# Tuning a nanobody against a fungal Ecp2-like protein

The target was an Ecp2 effector protein-like domain-containing protein from the fungus Parathielavia appendiculata, possibly just one domain of it. The binder was a 113-residue nanobody.

Target sequence: MRRLDLYQPELGASPKVDDCWRLHDNIAGDGTWTVSGWVQRTLATYGTCAVGVQSGTLELFKVGNGDIRALMRDSIQKFGGAGVVGAAGRMECQVVGVGTTTVYWGIYHT

Starting nanobody: QVQLQESGGGLVQPGGSLRLSCAASGTDEILLEMGWYRQAPGKERELVASILIFGRADYAESVEGRFTISRDNVKNTLYLQMNSLKPEDTAMYYCRDYEYGSWGQGTQVTVSS

Folding the sequences together gives this model.
Amino acid sequence: MRRLDLYQPELGASPKVDDCWRLHDNIAGDGTWTVSGWVQRTLATYGTCAVGVQSGTLELFKVGNGDIRALMRDSIQKFGGAGVVGAAGRMECQVVGVGTTTVYWGIYHT
Amino acid sequence: QVQLQESGGGLVQPGGSLRLSCAASGTDEILLEMGWYRQAPGKERELVASILIFGRADYAESVEGRFTISRDNVKNTLYLQMNSLKPEDTAMYYCRDYEYGSWGQGTQVTVSS
């Protein structure tokens, strides 16, 4: 992933860091999600923590387990100092077929 | 630069409803977080409601249960449905984009007999 904007929401309930670490650890291995474009999709949850993605196109795109673990780790390290963490950003993901698309991701309360 | 344009304000009686809109332009990206603020004469601007790209919403205690924030990511448009309006809701209502820090010019809401 070449472009990653980390954004901390100014308002809203944020999930507990401990739940987000457990969610991070539950996403094991080198698997991928294949996701329908344009539709928001929650990829995984644990306790108060959810991680989800959405694109701005209709094309199917792929999201790697490793990429999700990395953005969760980076977000918790950067924003998790008070025991809660909310984050959002953008990344480039491969479409099914040829090319990439901008994917919007979020770490948010269930 | 993101530009924001509010609309939908007006004069209503107590107990009435209004729907505010905020059109965002100047970007092809879906905005990550947006919100509504209001400012009554002689008071500081206060948060009314905010919403994340994935539909997570927060409300000021004074409006919870009466106001609903929503967004249309395709149109890059933010909405505020205001029900059960009270005189204390009278204010200029502003749209905000948190990512770039942009503000609209505001739309007046007046709740009066």
């Amino acid at each position: 992933m070449r472009r990653l904007d980390l954004y901390q929401p100014e308002l809203g309930a944020s999930p507990k860091v401990d739940d987000c670490w457990r969610l991070h650890d539950n996403i094991a291995g080198d698997g991928t999600w294949t996701v329908s474009g344009w539709v928001q999709r929650t990829l995984a949850t644990y306790g108060t923590c959810a991680v989800g993605v959405q694109s701005g196109t209709l094309e199917l795109f792929k999201v790697g387990n490793g990429d999700i673990r990395a953005l969760m780790r980076d977000s918790i390290q950067k924003f998790g100092g008070a025991g809660v963490v909310g984050a959002a950003g953008r990344m480039e993901c491969q479409v099914v077929g040829v090319g990439t698309t901008t994917v919007y991701w979020g770490i948010y309360h269930t | 630069q993101v530009q924001l344009q509010e609309s939908g304000g007006g004069l209503v009686q107590p107990g009435g409803s209004l729907r505010l809109s905020c059109a965002a332009s100047g970007t092809d990206e879906i905005l990550l977080e947006m919100g509504w603020y209001r400012q009554a004469p002689g008071k500081e601007r206060e948060l009314v409601a905010s919403i994340l790209i994935f539909g997570r919403a927060d409300y000021a205690e004074s409006v919870e249960g009466r106001f609903t924030i929503s967004r249309d990511n395709v149109k890059n448009t933010l909405y505020l449905q205001m029900n059960s309006l009270k005189p204390e809701d009278t204010a200029m209502y502003y749209c905000r984009d948190y990512e770039y820090g942009s503000w609209g010019q505001g739309t007046q809401v007046t709740v009066s007999s």

Residues are numbered sequentially along each chain, not by an antibody scheme. The site lay across target strands bearing Arg90, Tyr104 and Tyr108, with Trp38 and Gln40 in an adjoining loop. The nanobody's CDR1 and CDR3 met Arg90, while CDR2 lay against the tyrosines.

All structures and binding outcomes here were computed, not measured in a lab. Each mutant was built on, and compared with, the best design so far: the incumbent.

## 1. Ala57 to Pro

The binder's Ala57, in CDR2, had no lasting contact with the target. Swapped into the starting design, proline boosted predicted binding, and this mutant became the incumbent. Pro57 made no contact either, but neighboring Arg56 gained hydrogen bonds to the target's His109 and Thr110 backbone. Proline may have stiffened the loop in a useful shape.

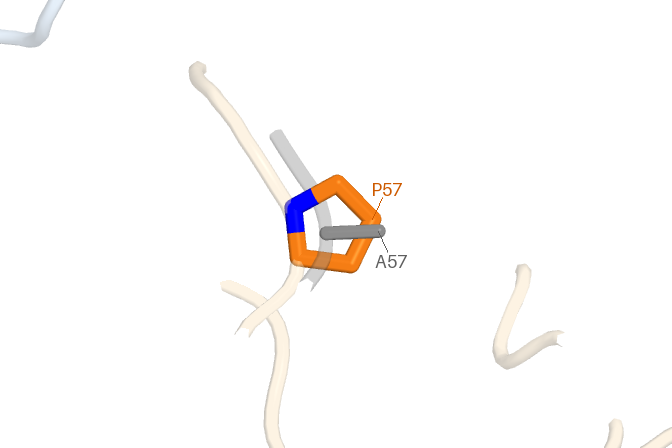
Ala57 to Pro, with the old side chain gray and the new one orange; target residues, blue in these close-ups, are too distant to appear here. Dashes in these pictures mark polar contacts in a single prediction; a bond that most other predictions lack is treated as absent in the text.

## 2. Glu99 to Trp

Glu99, in CDR3, formed a salt bridge with the target's Arg90. The tryptophan variant was a weaker predicted binder than the incumbent. Its ring packed against the target's Asp5 and Arg90, but that apparently could not replace the charge pair.

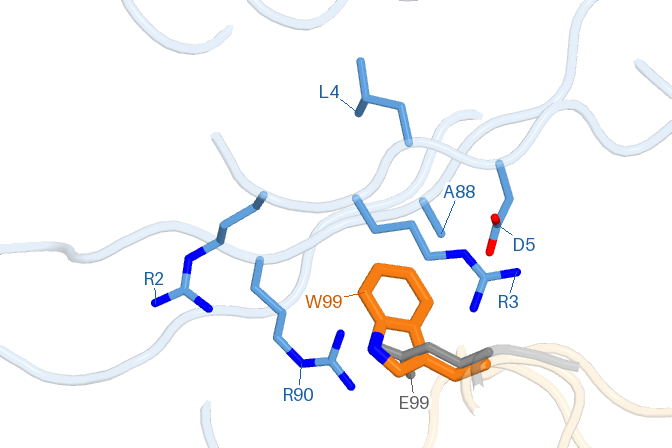
Glu99 to Trp, near the target's Asp5 and Arg90.

## 3. Ile30 to Gly, Arg56 to Lys, Tyr100 to Phe

Ile30, in CDR1, lay against the target's Tyr104 and hydrogen-bonded through its backbone to that residue and Arg90. Arg56 held the target's His109 and Thr110, and Tyr100, in CDR3, grazed Arg90. Together, the swaps made modelled binding weaker. None of the new residues kept a steady contact. Flexible glycine may have loosened CDR1, but no swap was tested alone.

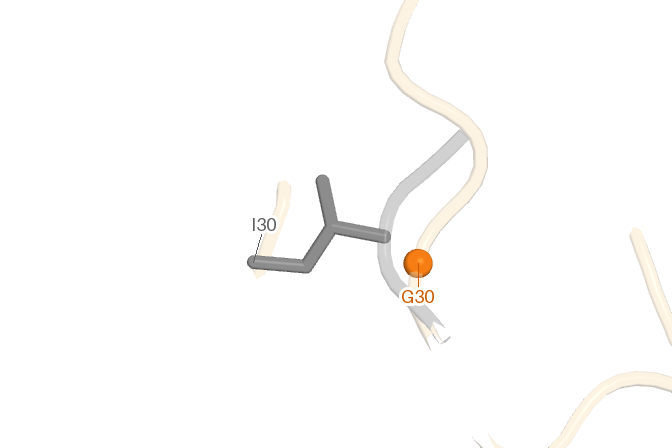
Ile30 to Gly, with the old binder laid onto the new pose and no target residue close enough to draw.

## 4. Asp58 to Asn

Asp58, in CDR2, rested on the target's Gly12. Swapped into the incumbent, asparagine left predicted binding essentially unaltered and was not kept. It leaned on the target's Glu10 instead, suggesting that neither the charge nor the Gly12 contact mattered much.

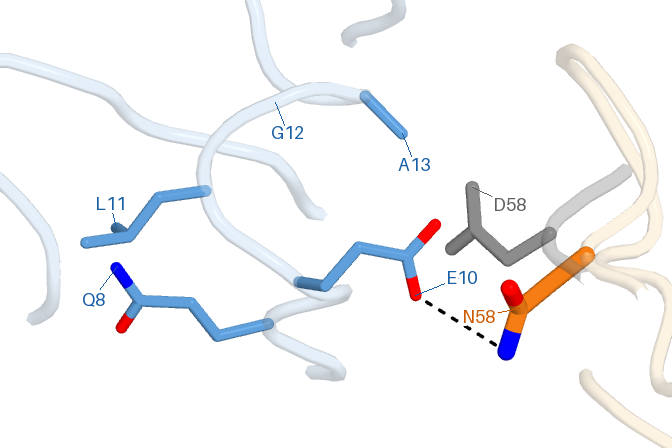
Asp58 to Asn, beside the target's Glu10 and Gly12.

## 5. Arg56 to His

Arg56 hydrogen-bonded to the target's His109 and Thr110 backbone. The histidine variant was predicted to bind more weakly than the incumbent. His56 bonded to the target's Ala13 backbone and packed against Ala13, Ser14 and Tyr108, while the binder's Glu29 stopped packing on Arg90. The ring may have nudged the binder out of place, though the contacts leave the cause unclear.

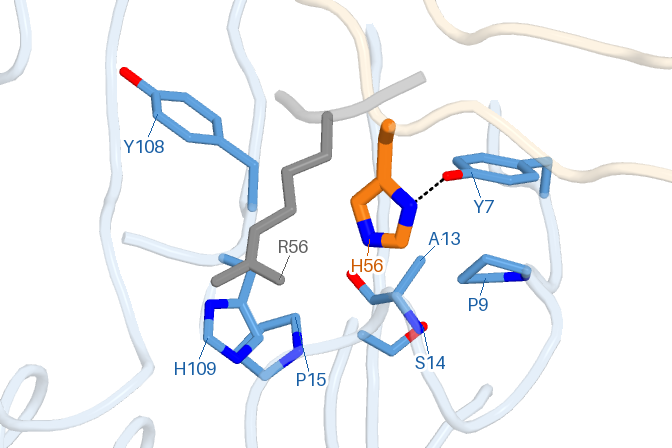
Arg56 to His, near the target's Ala13, Ser14, Tyr108 and His109.

## 6. Glu99 to Gln

Glu99 paired with the target's Arg90, and glutamine offered nearly the same shape without the charge. The swap made computed binding weaker. Gln99 only brushed Arg90, and the binder's Glu29, Ile30 and Leu32 each lost a contact with that arginine. The salt bridge probably helped hold this whole cluster together.

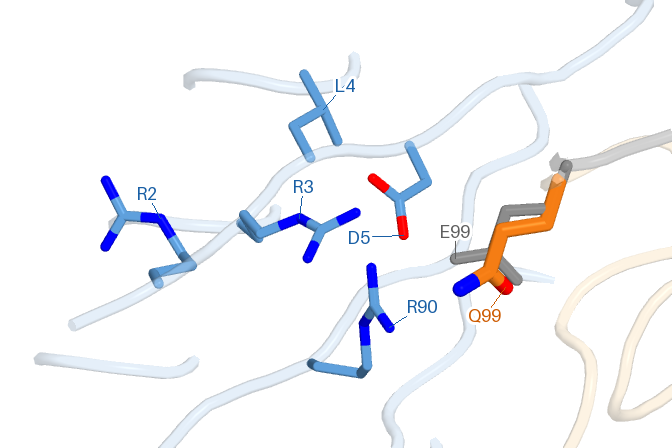
Glu99 to Gln, near the target's Arg90.

## 7. Leu52 to Arg

Leu52, in CDR2, had no steady partner on the target. Swapped into the incumbent, arginine boosted predicted binding and was carried forward. Arg52 packed against the target's Tyr7, although the binder's Arg56 lost its hydrogen bond to His109. The longer side chain plausibly helped by reaching the target's N-terminal loop.

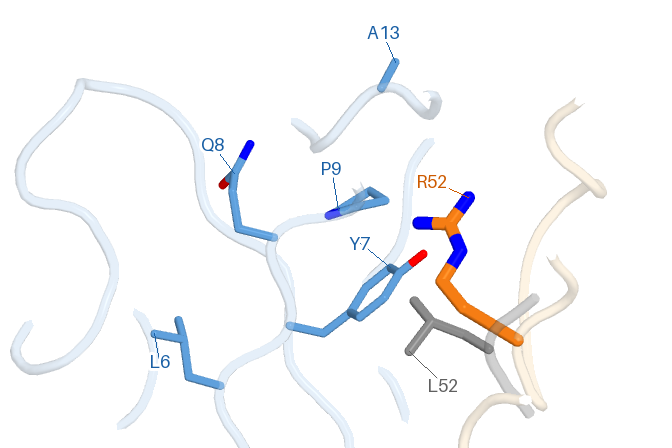
Leu52 to Arg, beside the target's Tyr7 and Pro9.

## 8. Phe54 to Ser

The binder's Phe54, in CDR2, nestled among the target's Gln40, Gly52, Val53, Gln54, Tyr104, Trp105, Gly106 and Tyr108. The serine variant was a far weaker predicted binder. Ser54 reached only Gln40, and the binder's Ile53 lost its backbone hydrogen bond there. The target's glycines likely leave a hollow that a ring fills and serine cannot.

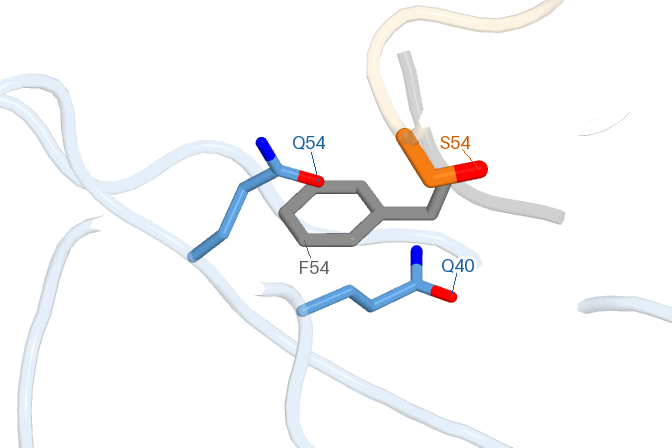
Phe54 to Ser near the target's Gln40 and Gln54, with the old binder laid onto the new pose.

## 9. Tyr59 to His

Tyr59, in CDR2, only skimmed the target's Leu11. Histidine made no real difference to modelled binding, so the incumbent stayed. The smaller ring touched Leu11 just as lightly, as one would expect at the interface's edge.

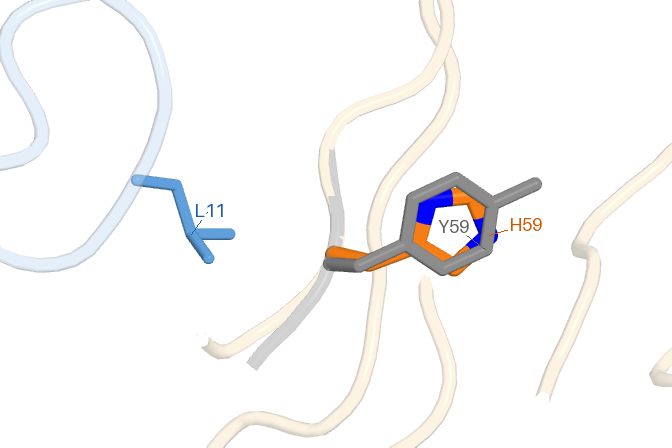
Tyr59 to His, near the target's Leu11.

## 10. Leu32 to Ala

Leu32, in CDR1, packed against the target's Ala88 and Arg90. Swapped into the incumbent, alanine severely impaired predicted binding. It lost both contacts and merely grazed the target's Asp5. This patch seems to need a side chain large enough to cover Ala88 and the nonpolar stem of Arg90.

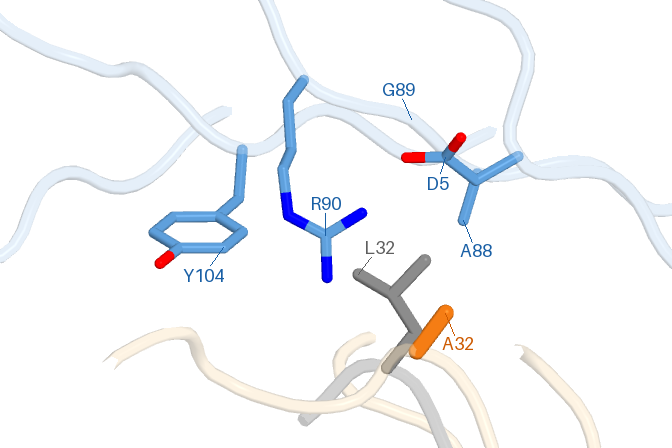
Leu32 to Ala, near the target's Asp5, Ala88 and Arg90.

## 11. Leu32 to Phe, Arg52 to Met, Tyr59 to Asn

Leu32 covered the target's Ala88 and Arg90, Arg52 lay on its Tyr7, and Tyr59 brushed its Leu11. This variant was about level with the incumbent in predicted binding and was set aside. Phe32 kept leucine's partners and added the target's Tyr7 and Gly89, Met52 settled on its Pro9, and Asn59 had no stable contact. Position 32 apparently had room for a ring, though gains and losses may have canceled.

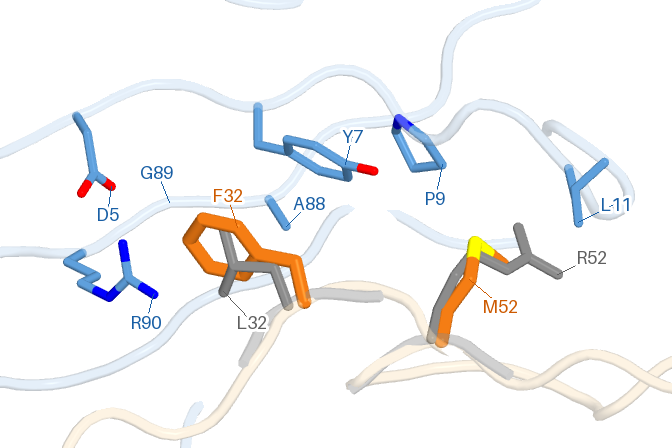
Leu32 to Phe and Arg52 to Met, near the target's Tyr7, Pro9, Ala88 and Arg90.

## 12. Glu99 to Lys

In this incumbent, Glu99 formed salt bridges with the target's Arg3 and Arg90, while sitting near its like-charged Asp5. Lysine made computed binding much weaker. Lys99 paired with Asp5 but gave up both arginines, and the binder's Ile30 and Leu32 lost contacts with Arg90. Reversing the charge probably disrupted that cluster.

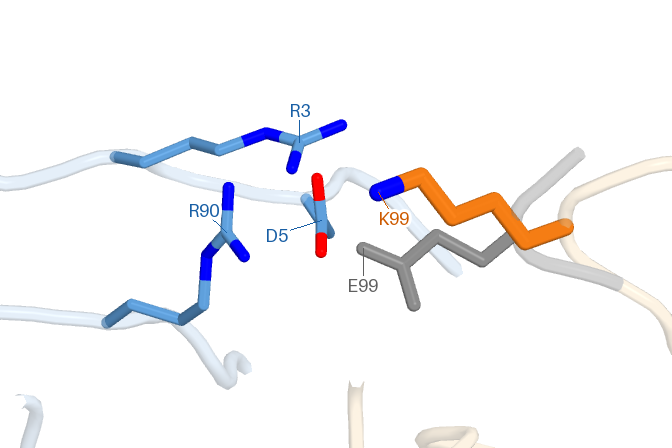
Glu99 to Lys, among the target's Arg3, Asp5 and Arg90.

## 13. Glu33 to Asp, Arg56 to Asn, Tyr98 to Phe

Glu33, in CDR1, packed on the target's Tyr7, and Arg56 bonded to its Thr110 backbone. Tyr98, in CDR3, had no steady partner. Swapped into the incumbent, the trio scarcely altered predicted binding and was not adopted. Asp33 just reached the target's Leu6 and Gln8, while Asn56 and Phe98 held no contact. Arg56's remaining bond therefore looked dispensable.

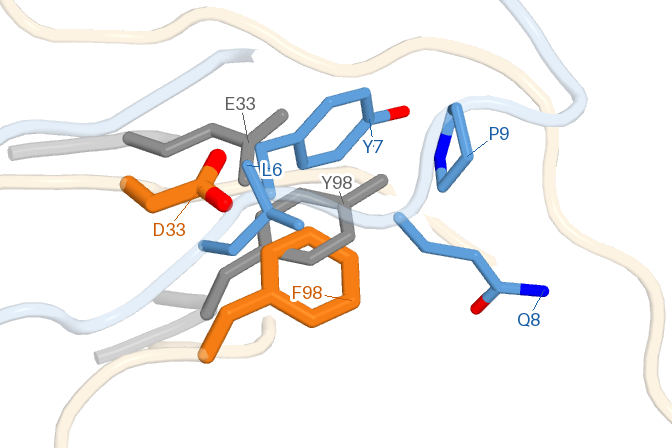
Glu33 to Asp and Tyr98 to Phe, near the target's Leu6, Tyr7 and Gln8.

## 14. Phe54 to Tyr

Phe54 filled the hollow around the target's Gly52 and Gly106. The tyrosine variant was a weaker binder in the prediction. It kept the packing and added hydrogen bonds to the target's Gln54 and Tyr104, but the binder's Ile53 lost its bond to Gln40. Accommodating the hydroxyl may have displaced the loop and cost more than the new bonds returned.

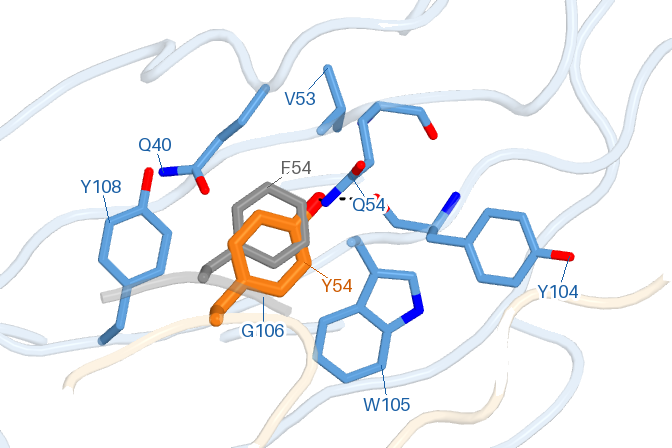
Phe54 to Tyr, among the target's Gln40, Gln54, Tyr104 and Tyr108.

## 15. Gly55 to Gln

The binder's Gly55, in CDR2, lightly touched the target's Tyr108. Glutamine made predicted binding weaker. The binder shifted, Gln55 only grazed the target's Ala13, Ile107 and Tyr108, and Ile53's backbone bond to the target's Gln40 disappeared. This turn may need glycine's small size or backbone freedom.

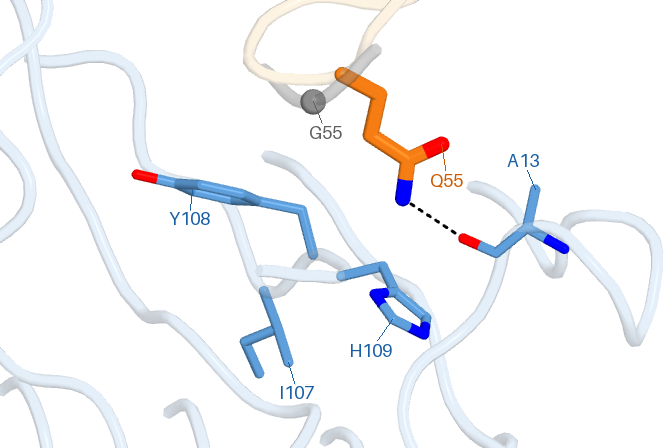
Gly55 to Gln, near the target's Ala13, Ile107 and Tyr108.

## 16. Arg56 to Gln, Tyr98 to Lys, Tyr100 to Asp

Arg56 bonded to the target's Thr110 backbone, Tyr98 lacked a steady partner, and Tyr100 hydrogen-bonded to the target's Arg3. Swapped into the incumbent, the three boosted predicted binding, and all were carried forward. Lys98 formed a salt bridge with the target's Glu10 and a backbone hydrogen bond with its Tyr7, while Gln56 and Asp100 made no lasting contact. The new charge pair was a plausible cause, but no mutant isolated it.

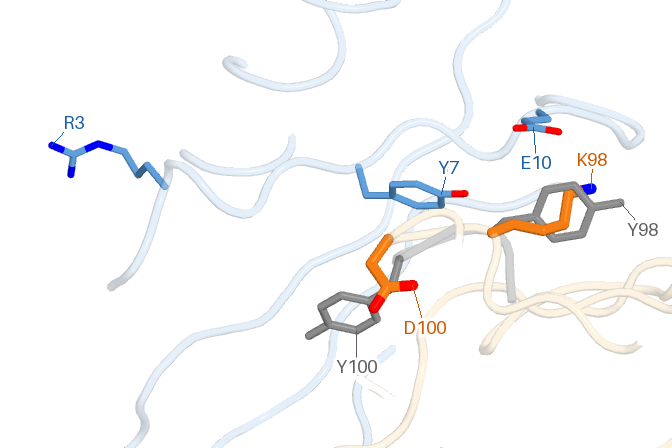
Tyr98 to Lys and Tyr100 to Asp, near the target's Arg3, Tyr7 and Glu10.

## 17. Phe54 to Trp

Phe54 still occupied its hollow, flanked by the target's Tyr104 and Tyr108. The tryptophan variant was predicted to be a much weaker binder. Trp54 kept most partners, lost the target's Tyr104 and picked up its Gln54. That small change hardly explains the drop, though the double ring may have been too bulky to seat well.

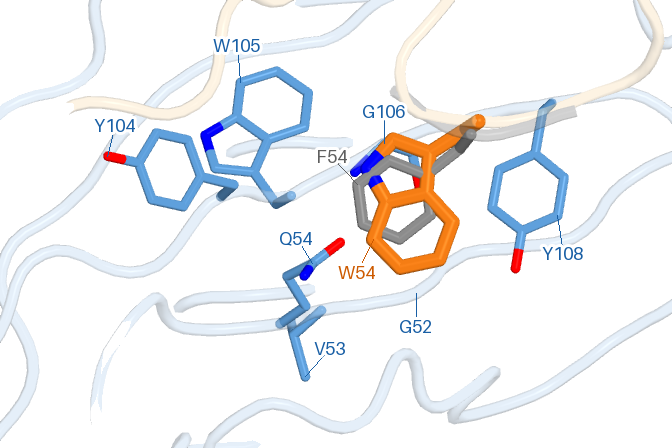
Phe54 to Trp, near the target's Gly52, Tyr104, Gly106 and Tyr108.

## 18. Leu32 to Gln, Ile53 to Ser, Gly55 to Ser

Leu32 packed on the target's Tyr7, Ala88 and Arg90. Ile53, in CDR2, lay against the target's Tyr104 and bonded through its backbone to Gln40, while Gly55 brushed Tyr108. These swaps made modelled binding far weaker. The binder moved, Gln32 packed only on Tyr104, and both serines made glancing contacts. Losing two hydrophobic side chains probably hurt, but the blame cannot be divided.

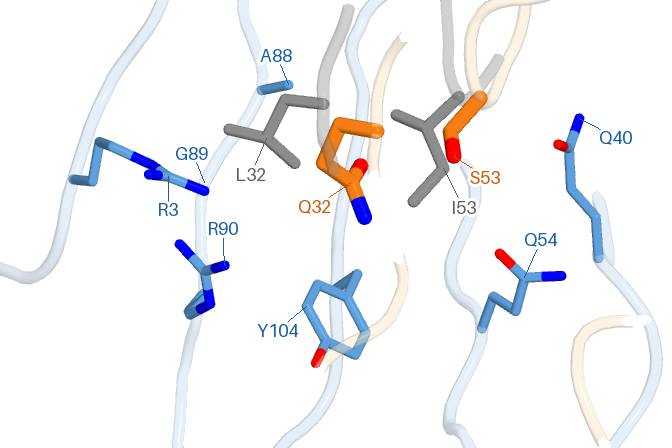
Leu32 to Gln and Ile53 to Ser, near the target's Gln40, Ala88, Arg90 and Tyr104.

## 19. Ile53 to Glu

Ile53 leaned on the target's Tyr104 and made a backbone hydrogen bond to its Gln40. Swapped into the incumbent, glutamate sharply impaired predicted binding. It kept that bond and added one to the target's Gln54, but no longer packed on Tyr104. A charged group was likely a poor substitute for a hydrophobic one against this ring.

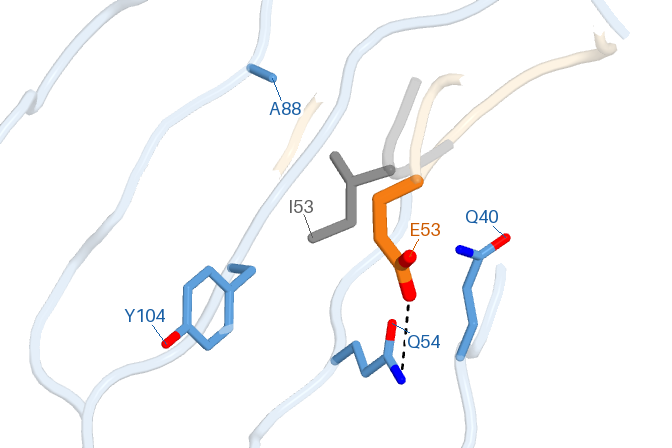
Ile53 to Glu, near the target's Gln40, Gln54 and Tyr104.

## What this target wants

The best design was mutant 16, which carried Leu52 to Arg, Arg56 to Gln, Ala57 to Pro, Tyr98 to Lys and Tyr100 to Asp. Its predicted binding was far stronger than the starting design's, and its interface was modelled with confidence.

Final nanobody: QVQLQESGGGLVQPGGSLRLSCAASGTDEILLEMGWYRQAPGKERELVASIRIFGQPDYAESVEGRFTISRDNVKNTLYLQMNSLKPEDTAMYYCRDKEDGSWGQGTQVTVSS

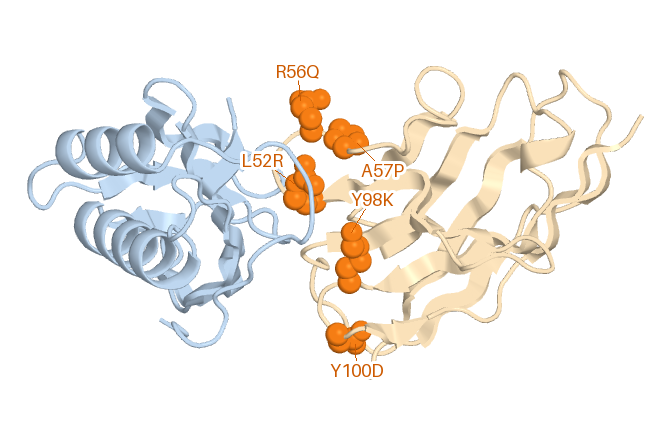
The final complex, with the target pale blue, the binder pale orange and side chains that differ from the start as orange spheres.

The predictions favored a hydrophobic core on the binder: phenylalanine at 54 in the hollow by the target's Gly52 and Gly106, isoleucine at 53 against its Tyr104, and leucine, or possibly phenylalanine, at 32 over its Ala88 and Arg90. They also favored glutamate at 99 paired with that arginine, which the binder's Glu29 and Ile30 backbone engaged as well.

Around this core, they favored glycine at 55, proline at 57 and a long side chain such as arginine at 52, reaching the target's N-terminal loop. Lysine at 98 opposite the target's Glu10 looked promising, though it was tested only in combination. Positions 58 and 59 tolerated the modest swaps tried.

The predictions argued against shrinking position 32, putting a negative charge at 53, adding bulk at 55, placing histidine at 56, and removing or reversing the charge at 99. At 54, serine, tyrosine and tryptophan all fell short of phenylalanine, even when the swap added hydrogen bonds.